# Mutating a nanobody against a bacterial amino-acid acetyltransferase

This site on an amino-acid acetyltransferase from Gammaproteobacteria poses a mixed chemical problem. Nonpolar side chains from strands and helices lie beside polar loops, so a binder has to cover greasy surface while replacing the hydrogen bonds that polar groups lose when water is displaced.

Target sequence: MSRKKFETTRDANADDLPAIIDIIAPLEQAGVLVARNREQLARELHHFTVMEREGMLVALAALYPYKKVGDEHPSIGEIACITTHPDYRNGSRASDLLAIIEAKAKRENIDTLFVLTTQTSHWFIERGFREGELSELPEQKKALYNYQRQSKVFLKKIGAE

Starting nanobody: QVQLQESGGGLVQAGDSLRLSCTTSGSTFSRLAFGWFRQAPGEEREFGASITRRGITLYADSVKGRFTISRDNAKNTVYLQMNSLKAEDTAVYYCAAGDDFGFGIAEFYRYWGQGTQVTVSS

This is the structural model for those sequences.
Amino acid sequence: MSRKKFETTRDANADDLPAIIDIIAPLEQAGVLVARNREQLARELHHFTVMEREGMLVALAALYPYKKVGDEHPSIGEIACITTHPDYRNGSRASDLLAIIEAKAKRENIDTLFVLTTQTSHWFIERGFREGELSELPEQKKALYNYQRQSKVFLKKIGAE
Amino acid sequence: QVQLQESGGGLVQAGDSLRLSCTTSGSTFSRLAFGWFRQAPGEEREFGASITRRGITLYADSVKGRFTISRDNAKNTVYLQMNSLKAEDTAVYYCAAGDDFGFGIAEFYRYWGQGTQVTVSS
Repeated sequence: MSRKKFETTRDANADDLPAIIDIIAPLEQAGVLVARNREQLARELHHFTVMEREGMLVALAALYPYKKVGDEHPSIGEIACITTHPDYRNGSRASDLLAIIEAKAKRENIDTLFVLTTQTSHWFIERGFREGELSELPEQKKALYNYQRQSKVFLKKIGAE
Repeated sequence: QVQLQESGGGLVQAGDSLRLSCTTSGSTFSRLAFGWFRQAPGEEREFGASITRRGITLYADSVKGRFTISRDNAKNTVYLQMNSLKAEDTAVYYCAAGDDFGFGIAEFYRYWGQGTQVTVSS
């Protein structure tokens, strides 16, 4: 209850860039997040969802859209960069953010979500994702797949079931 | 099923050092990431330190430079070396294990120990 009174979830905007960098840069430097060019990050801010508490960003994640072969509109979404502010790592903010992003994806007519991880992700499995194959990725993502990281693919069908 | 057992807690003076240990059961230790969390009375549980399967570490600002997390895969044990202890470090310390992503985010850890009390007196 008290968390919901003081926290809102919204799309990121340009003013959020410094705070997003502050949250992700230490993780990029440690090698736990894929490093992002800052110009590219600035162009991609509209793909980010942020949780804000009293003017501070406390959690963030991205949803990148992809088309299926032959489609004119994106219907596949990649979830990336789920993380929280260092002082807000307790609680359920990552789960809450995933649910919010799933609802956003449904509103944007995305019917399939995927995530790439370097390890088995029991957290995603408990939330309805299944381990899948490289062949299930969007073609654009298959072409960029980094075999050196040996990422695992997890997928979840959403939409009209 | 992974079971975690913390040890090494106790009563110490401010400025002292203390090393906590967390031992796991079973053969899955090398596939897990670990974290140390702490909870003072009346407070929310807070992140202290984490270590990935490959040994990458992350620390809360409040302990950075004073605490060191490490792992010994041969002994199925994770350590928290705590130096220059302060009264505000008084808490129950929990070992946790799970996936690497989330980088110390409590909800990503599937397995939790029962905790060990650390008390730092002035």

All structures and binding outcomes here are computational estimates, and none has been measured. Numbering runs sequentially along each chain, without an antibody scheme. Each design is made from the baseline, meaning the best design so far, and compared with it.

## Design 1: T52S + F103E

The binder's T52, in CDR2, grazes target V32, while F103, in CDR3, packs against it. With serine and glutamate in their places, computed binding goes down sharply, and the starting nanobody remains the baseline.

No reliable complex is predicted. Putting a charge against valine is a plausible cause, although the two mutations are not separated.

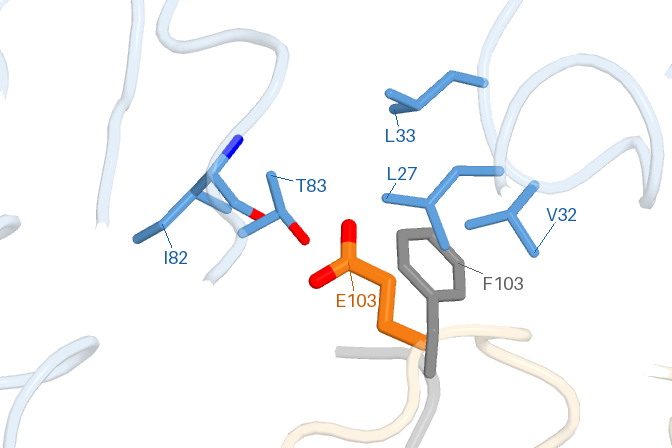
F103E near target L27, V32 and I82, with the old side chain in gray, the new one in orange and target residues in blue. The close-ups each come from a single predicted structure, whose polar contacts are dashed; the text counts only contacts that most of the models share.

## Design 2: I56G + R110E

I56 in CDR2 rests on target A30. R110 in CDR3 packs and hydrogen-bonds with target H122 and forms a salt bridge with E126. The double mutant is more likely to bind, by the model, and becomes the baseline.

The binder shifts, and G56 hardly reaches A30. E110 packs against target S121 and H122, hydrogen-bonding to the H122 side chain and the backbone of H122 and W123. Those residues begin a helix, where free amide groups suit a carboxylate. That may outweigh the lost salt bridge, though I56G could also contribute.

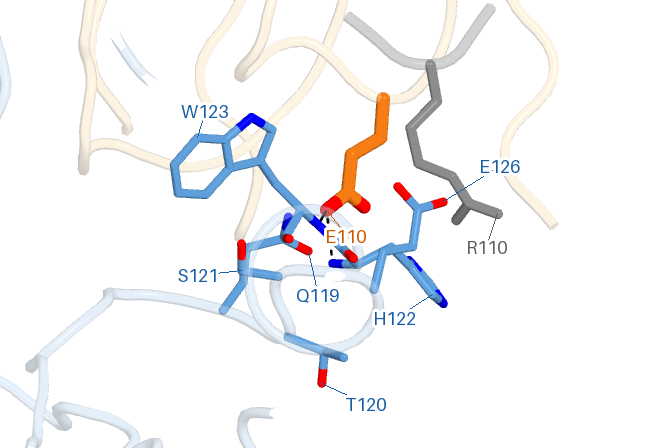
R110E beside target S121, H122, W123 and E126.

## Design 3: L58D

L58 in CDR2 lightly brushes target P26, L27 and R89. With aspartate here, computed binding goes down, so leucine stays.

D58 gains a salt bridge with R89, but binder D61 now sits near the like-charged target D87, and contacts with target N90, T117 and T118 are lost. The new ion pair apparently cannot pay for these changes.

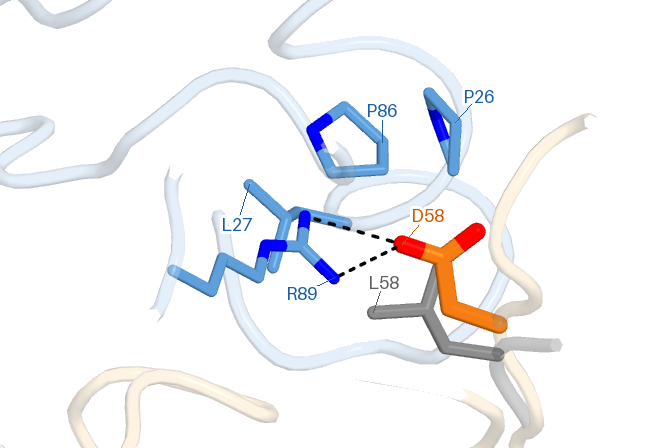
L58D with target P26, L27, P86 and R89.

## Design 4: T52I + A106G

Binder T52 makes only glancing contact with target A30 and V32, and A106 in CDR3 shares a backbone-to-backbone hydrogen bond with target R89. This design is far less likely to bind, by the model, and is dropped.

The binder cannot be placed with confidence. Glycine can make the same backbone bond but may loosen the loop, while isoleucine may crowd its neighbors. Either could be responsible.

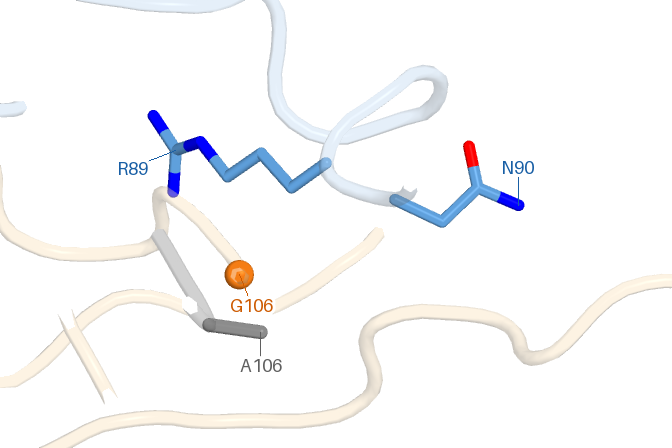
A106G next to target R89 and N90.

## Design 5: T57L + F108D

T57 in CDR2 just reaches target A30, whereas F108 in CDR3 nestles among target I82, A94, W123 and F124. Computed binding goes down steeply, and neither mutation is kept.

There is no dependable structure to inspect. I suspect the cost of burying aspartate in a nonpolar cluster, but T57L is not tested alone.

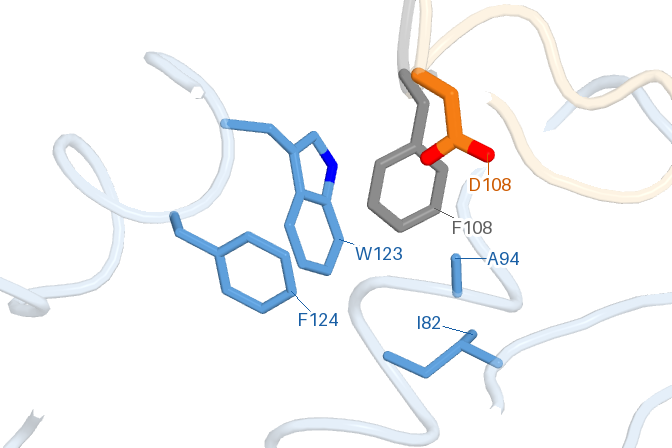
F108D overlaid on the earlier design's pose, among target I82, A94, W123 and F124.

## Design 6: F101W + G102K

In CDR3, F101 packs against target I82, V115 and F124, and G102 skims I82. By the model, the pair leaves the nanobody much less likely to bind, so the baseline stands.

No convincing bound arrangement emerges. Both mutations add bulk, and lysine brings a charge close to nonpolar surface, so the loop may no longer fit.

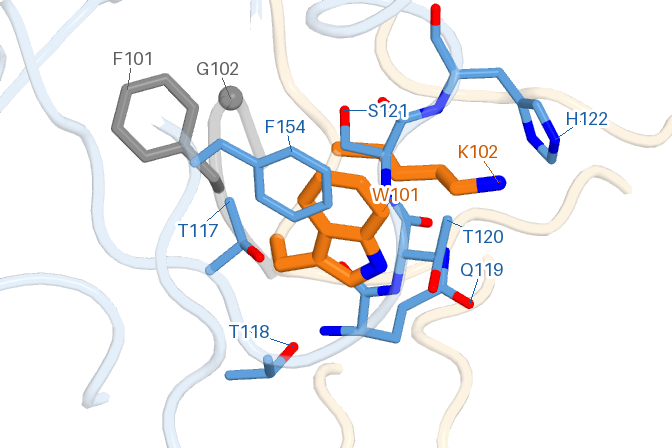
F101W + G102K superimposed on the earlier pose, with target T117 through H122 and F154.

## Design 7: E107W

E107 in CDR3 lies against target G91, S92 and A94, hydrogen-bonding to the S95 backbone and the S95 and W123 side chains. Tryptophan sends computed binding far down, and glutamate is retained.

This mutation alone is enough to lose a reliable complex. Glutamate probably anchors the loop at the start of a target helix, accepting hydrogen bonds in a way that a bulky indole cannot.

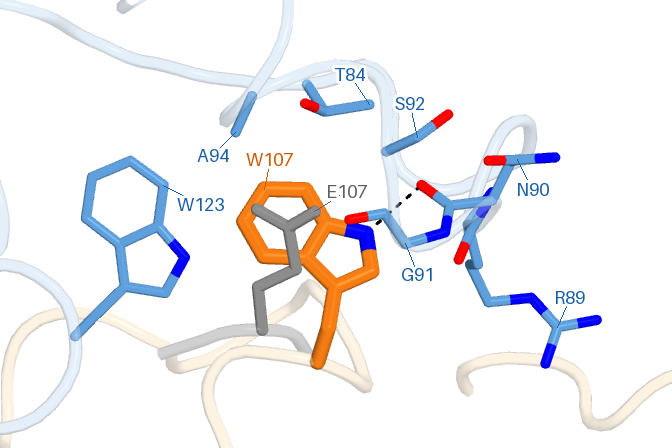
E107W near target G91, S92, A94 and W123.

## Design 8: R53S

R53 in CDR2 leans on target T118. The serine variant is more likely to bind, by the model, and is carried forward as the baseline.

S53 itself scarcely meets T118, but the backbone of binder R31 now hydrogen-bonds to that residue. Binder F101 also gains packing with target C81, and I105 with target R89. Removing a long side chain may let the neighboring loops settle closer.

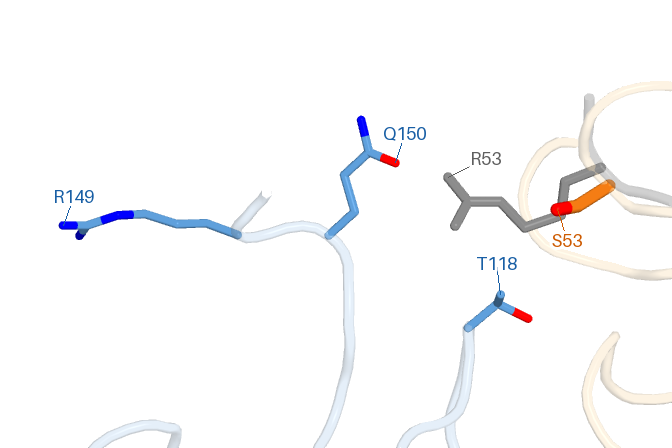
R53S with target T118, R149 and Q150.

## Design 9: S53R + E107N

Binder S53, in slight contact with target T118, reverts to arginine. E107, which hydrogen-bonds to the backbone of target A94 and S95 and to the S95 side chain, becomes asparagine. Computed binding goes down heavily, and the baseline holds.

The prediction yields no trustworthy placement. This sequence differs from design 2 only by E107N, which points to that mutation. Asparagine is polar, but it probably lacks the reach and charge this helix end favors.

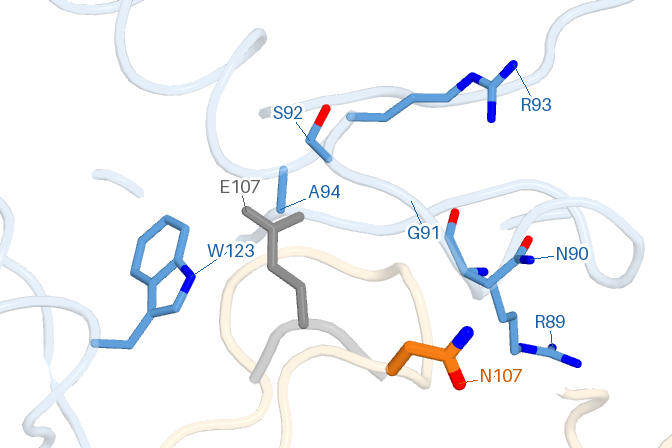
E107N placed on the earlier pose, beside target S92, R93, A94 and W123.

## Design 10: L58F + F103Y

Binder L58 now packs against target P26 and R89, and F103 against target A30 and V32. The resulting design is far less likely to bind, by the model, and is set aside.

F58 contacts target L27 and A30, while Y103 contacts L27 and V32 and makes a backbone hydrogen bond to R89. Elsewhere, binder R31 and D99 lose hydrogen bonds to target T118. The larger side chains may disturb how the whole nanobody sits, though neither can be singled out.

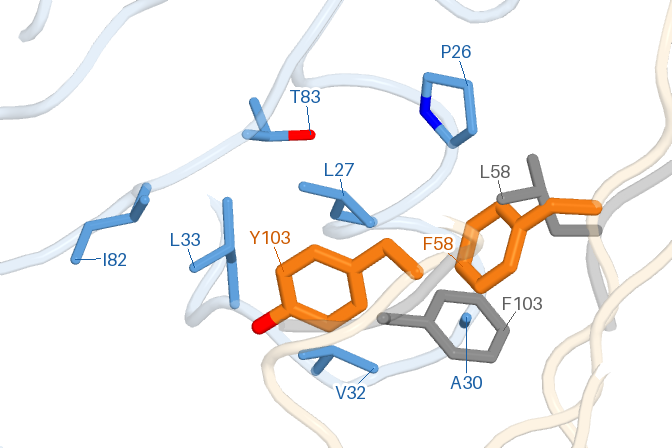
L58F + F103Y around target P26, L27, A30 and V32.

## Design 11: F101G

In the baseline, binder F101 fills a pocket lined by target I79, A80, C81, I82, V115 and F124. With its side chain removed, computed binding goes down, and the mutation is not kept.

G101 only grazes target Q119, and the binder repositions, gaining contacts with target L27, R89 and Q119 while losing others. Lost hydrophobic packing is the likely cost, perhaps cushioned by the rearrangement.

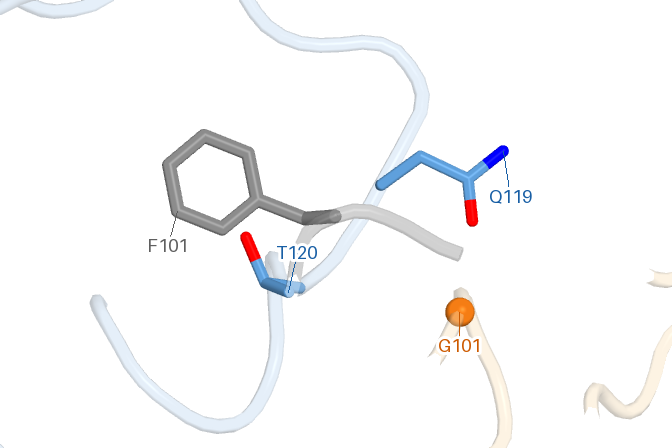
F101G near target Q119 and T120, with the old binder laid onto the new pose.

## Design 12: F101I

Isoleucine replaces the same binder ring, between the target's strand residues and F124. This design is much less likely to bind, by the model, so phenylalanine stays.

Of the pocket residues, I101 packs only against F124, and binder R31 loses its backbone bond to target T118. Hydrophobicity alone seems insufficient, since a short, branched side chain cannot reach as a flat ring does. The contacts do not explain why the drop is larger than with glycine.

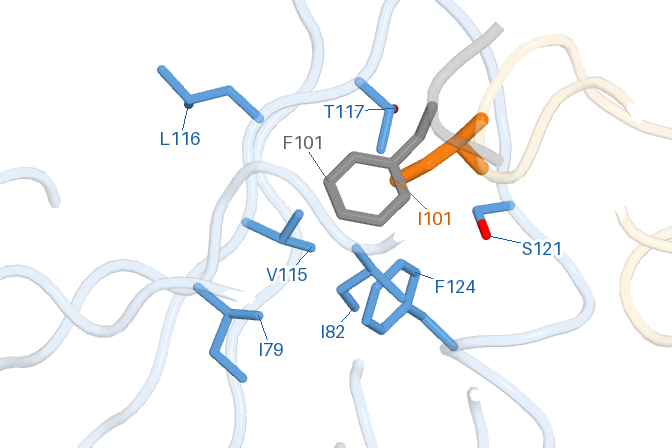
F101I among target I79, I82, V115 and F124.

## Design 13: D100W + F103I

D100 in CDR3 packs against target T118 and hydrogen-bonds to it through its own backbone, while binder F103 covers target A30 and V32. Computed binding goes down a long way, leaving the baseline unchanged.

No well-defined complex results. Tryptophan may crowd the polar loop, or isoleucine may cover the nonpolar patch poorly.

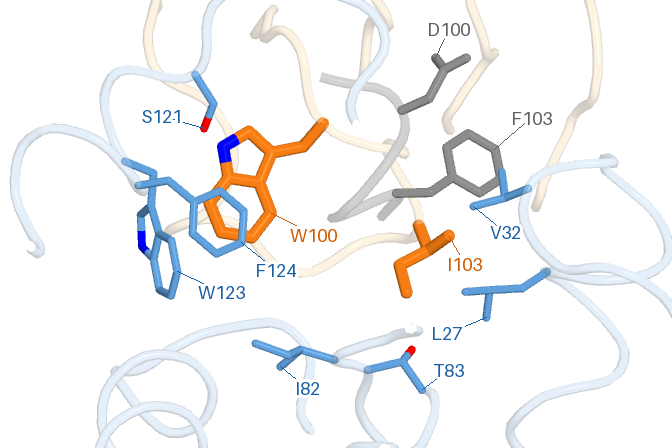
D100W + F103I overlaid on the earlier pose, with target L27, V32, I82, S121 and F124.

## Design 14: F101Y

This mutation adds a hydroxyl to binder F101, whose ring reaches target I79 through I82, V115 and F124. By the model, the variant is far less likely to bind, and it is discarded.

Y101 keeps I82 and F124 and touches target T117, but loses the rest of the pocket. Hydrogen bonds to target T118 and Q119 also disappear. The pocket probably offers the hydroxyl too little room or no partner, displacing the ring and its neighbors.

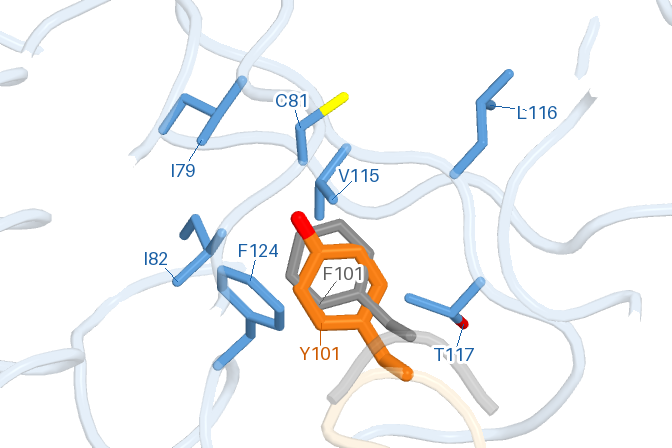
F101Y with target I79, I82, V115, T117 and F124.

## Design 15: R31D + L32Q

In CDR1, R31 hydrogen-bonds through its backbone to target T118 and through its side chain to the backbone of T118 and Q150. Binder L32 rests against target Q119. Computed binding goes up, and both mutations join the baseline.

D31 keeps the backbone bond to T118, while Q32 and the backbone of binder G98 gain hydrogen bonds to Q119. Better polar pairing with this loop may explain the gain, but the credit belongs to the two mutations together.

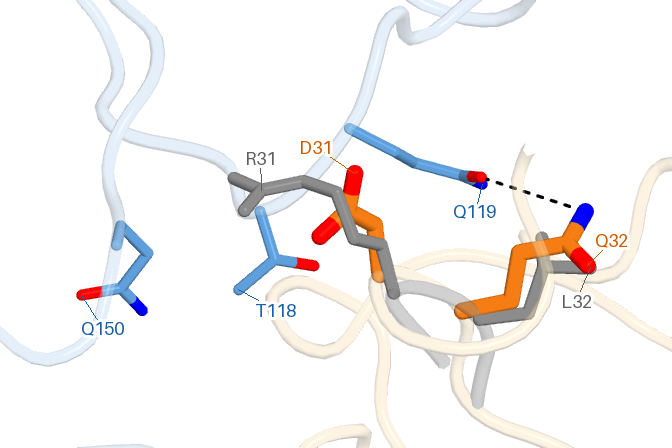
R31D + L32Q beside target T118, Q119 and Q150.

## Design 16: D99S

D99 in CDR3 packs against target T117 and Q119 and hydrogen-bonds to the T118 side chain and the backbone of T118 and Q119. With serine, computed binding is essentially unchanged, and the baseline keeps aspartate.

S99 makes only faint contact with T117 and Q119, so the contacts do not account for the tie. Perhaps aspartate's hydrogen bonds only just repay the cost of stripping away its water.

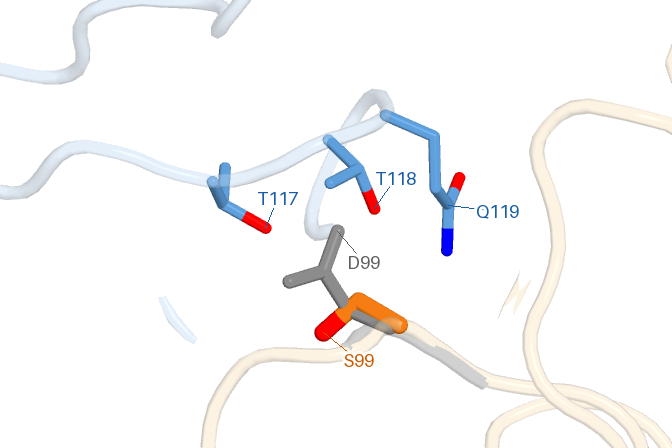
D99S next to target T117, T118 and Q119.

## The combined design: R31D + L32Q + R53S + I56G + R110E

Design 15 is the best overall. By the model, it is far more likely to bind than the starting nanobody, and its interface is predicted with confidence.

Final sequence: QVQLQESGGGLVQAGDSLRLSCTTSGSTFSDQAFGWFRQAPGEEREFGASITSRGGTLYADSVKGRFTISRDNAKNTVYLQMNSLKAEDTAVYYCAAGDDFGFGIAEFYEYWGQGTQVTVSS

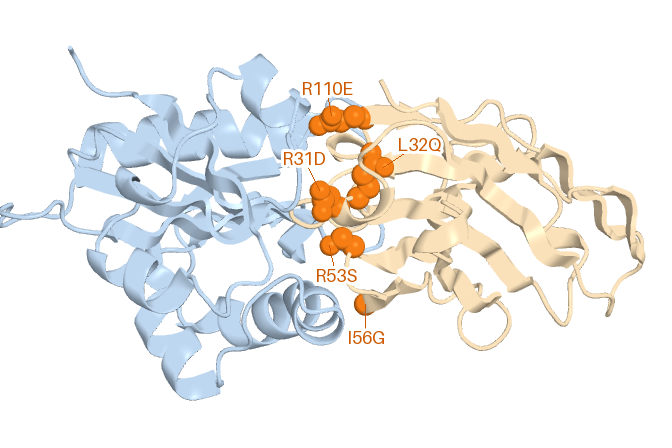
The whole final complex, with the target in pale blue, the binder in pale orange and side chains that differ from the start as orange spheres.

## What this target wants from a binder

The predictions favor a nonpolar CDR3 core, most clearly phenylalanine at binder position 101, where glycine, isoleucine and tyrosine all fall short. They also support keeping F103 against target A30 and V32, and F108 against target I82, A94, W123 and F124, although that evidence comes from paired mutations. Binder I105 and the A106 backbone hold the target loop at R89.

Around the core, they favor carboxylates at the starts of target helices: binder E107 at A94 and S95 and, less certainly, E110 at H122 and W123. Near target T118 and Q119, they prefer a small serine to arginine at binder position 53 and favor the polar D31 and Q32 pair, while position 99 tolerates serine.

The computed results argue against replacing the core rings with charges, adding bulk in or beside the pocket, giving up glutamate at binder position 107, or accepting a new salt bridge at the expense of the surrounding fit.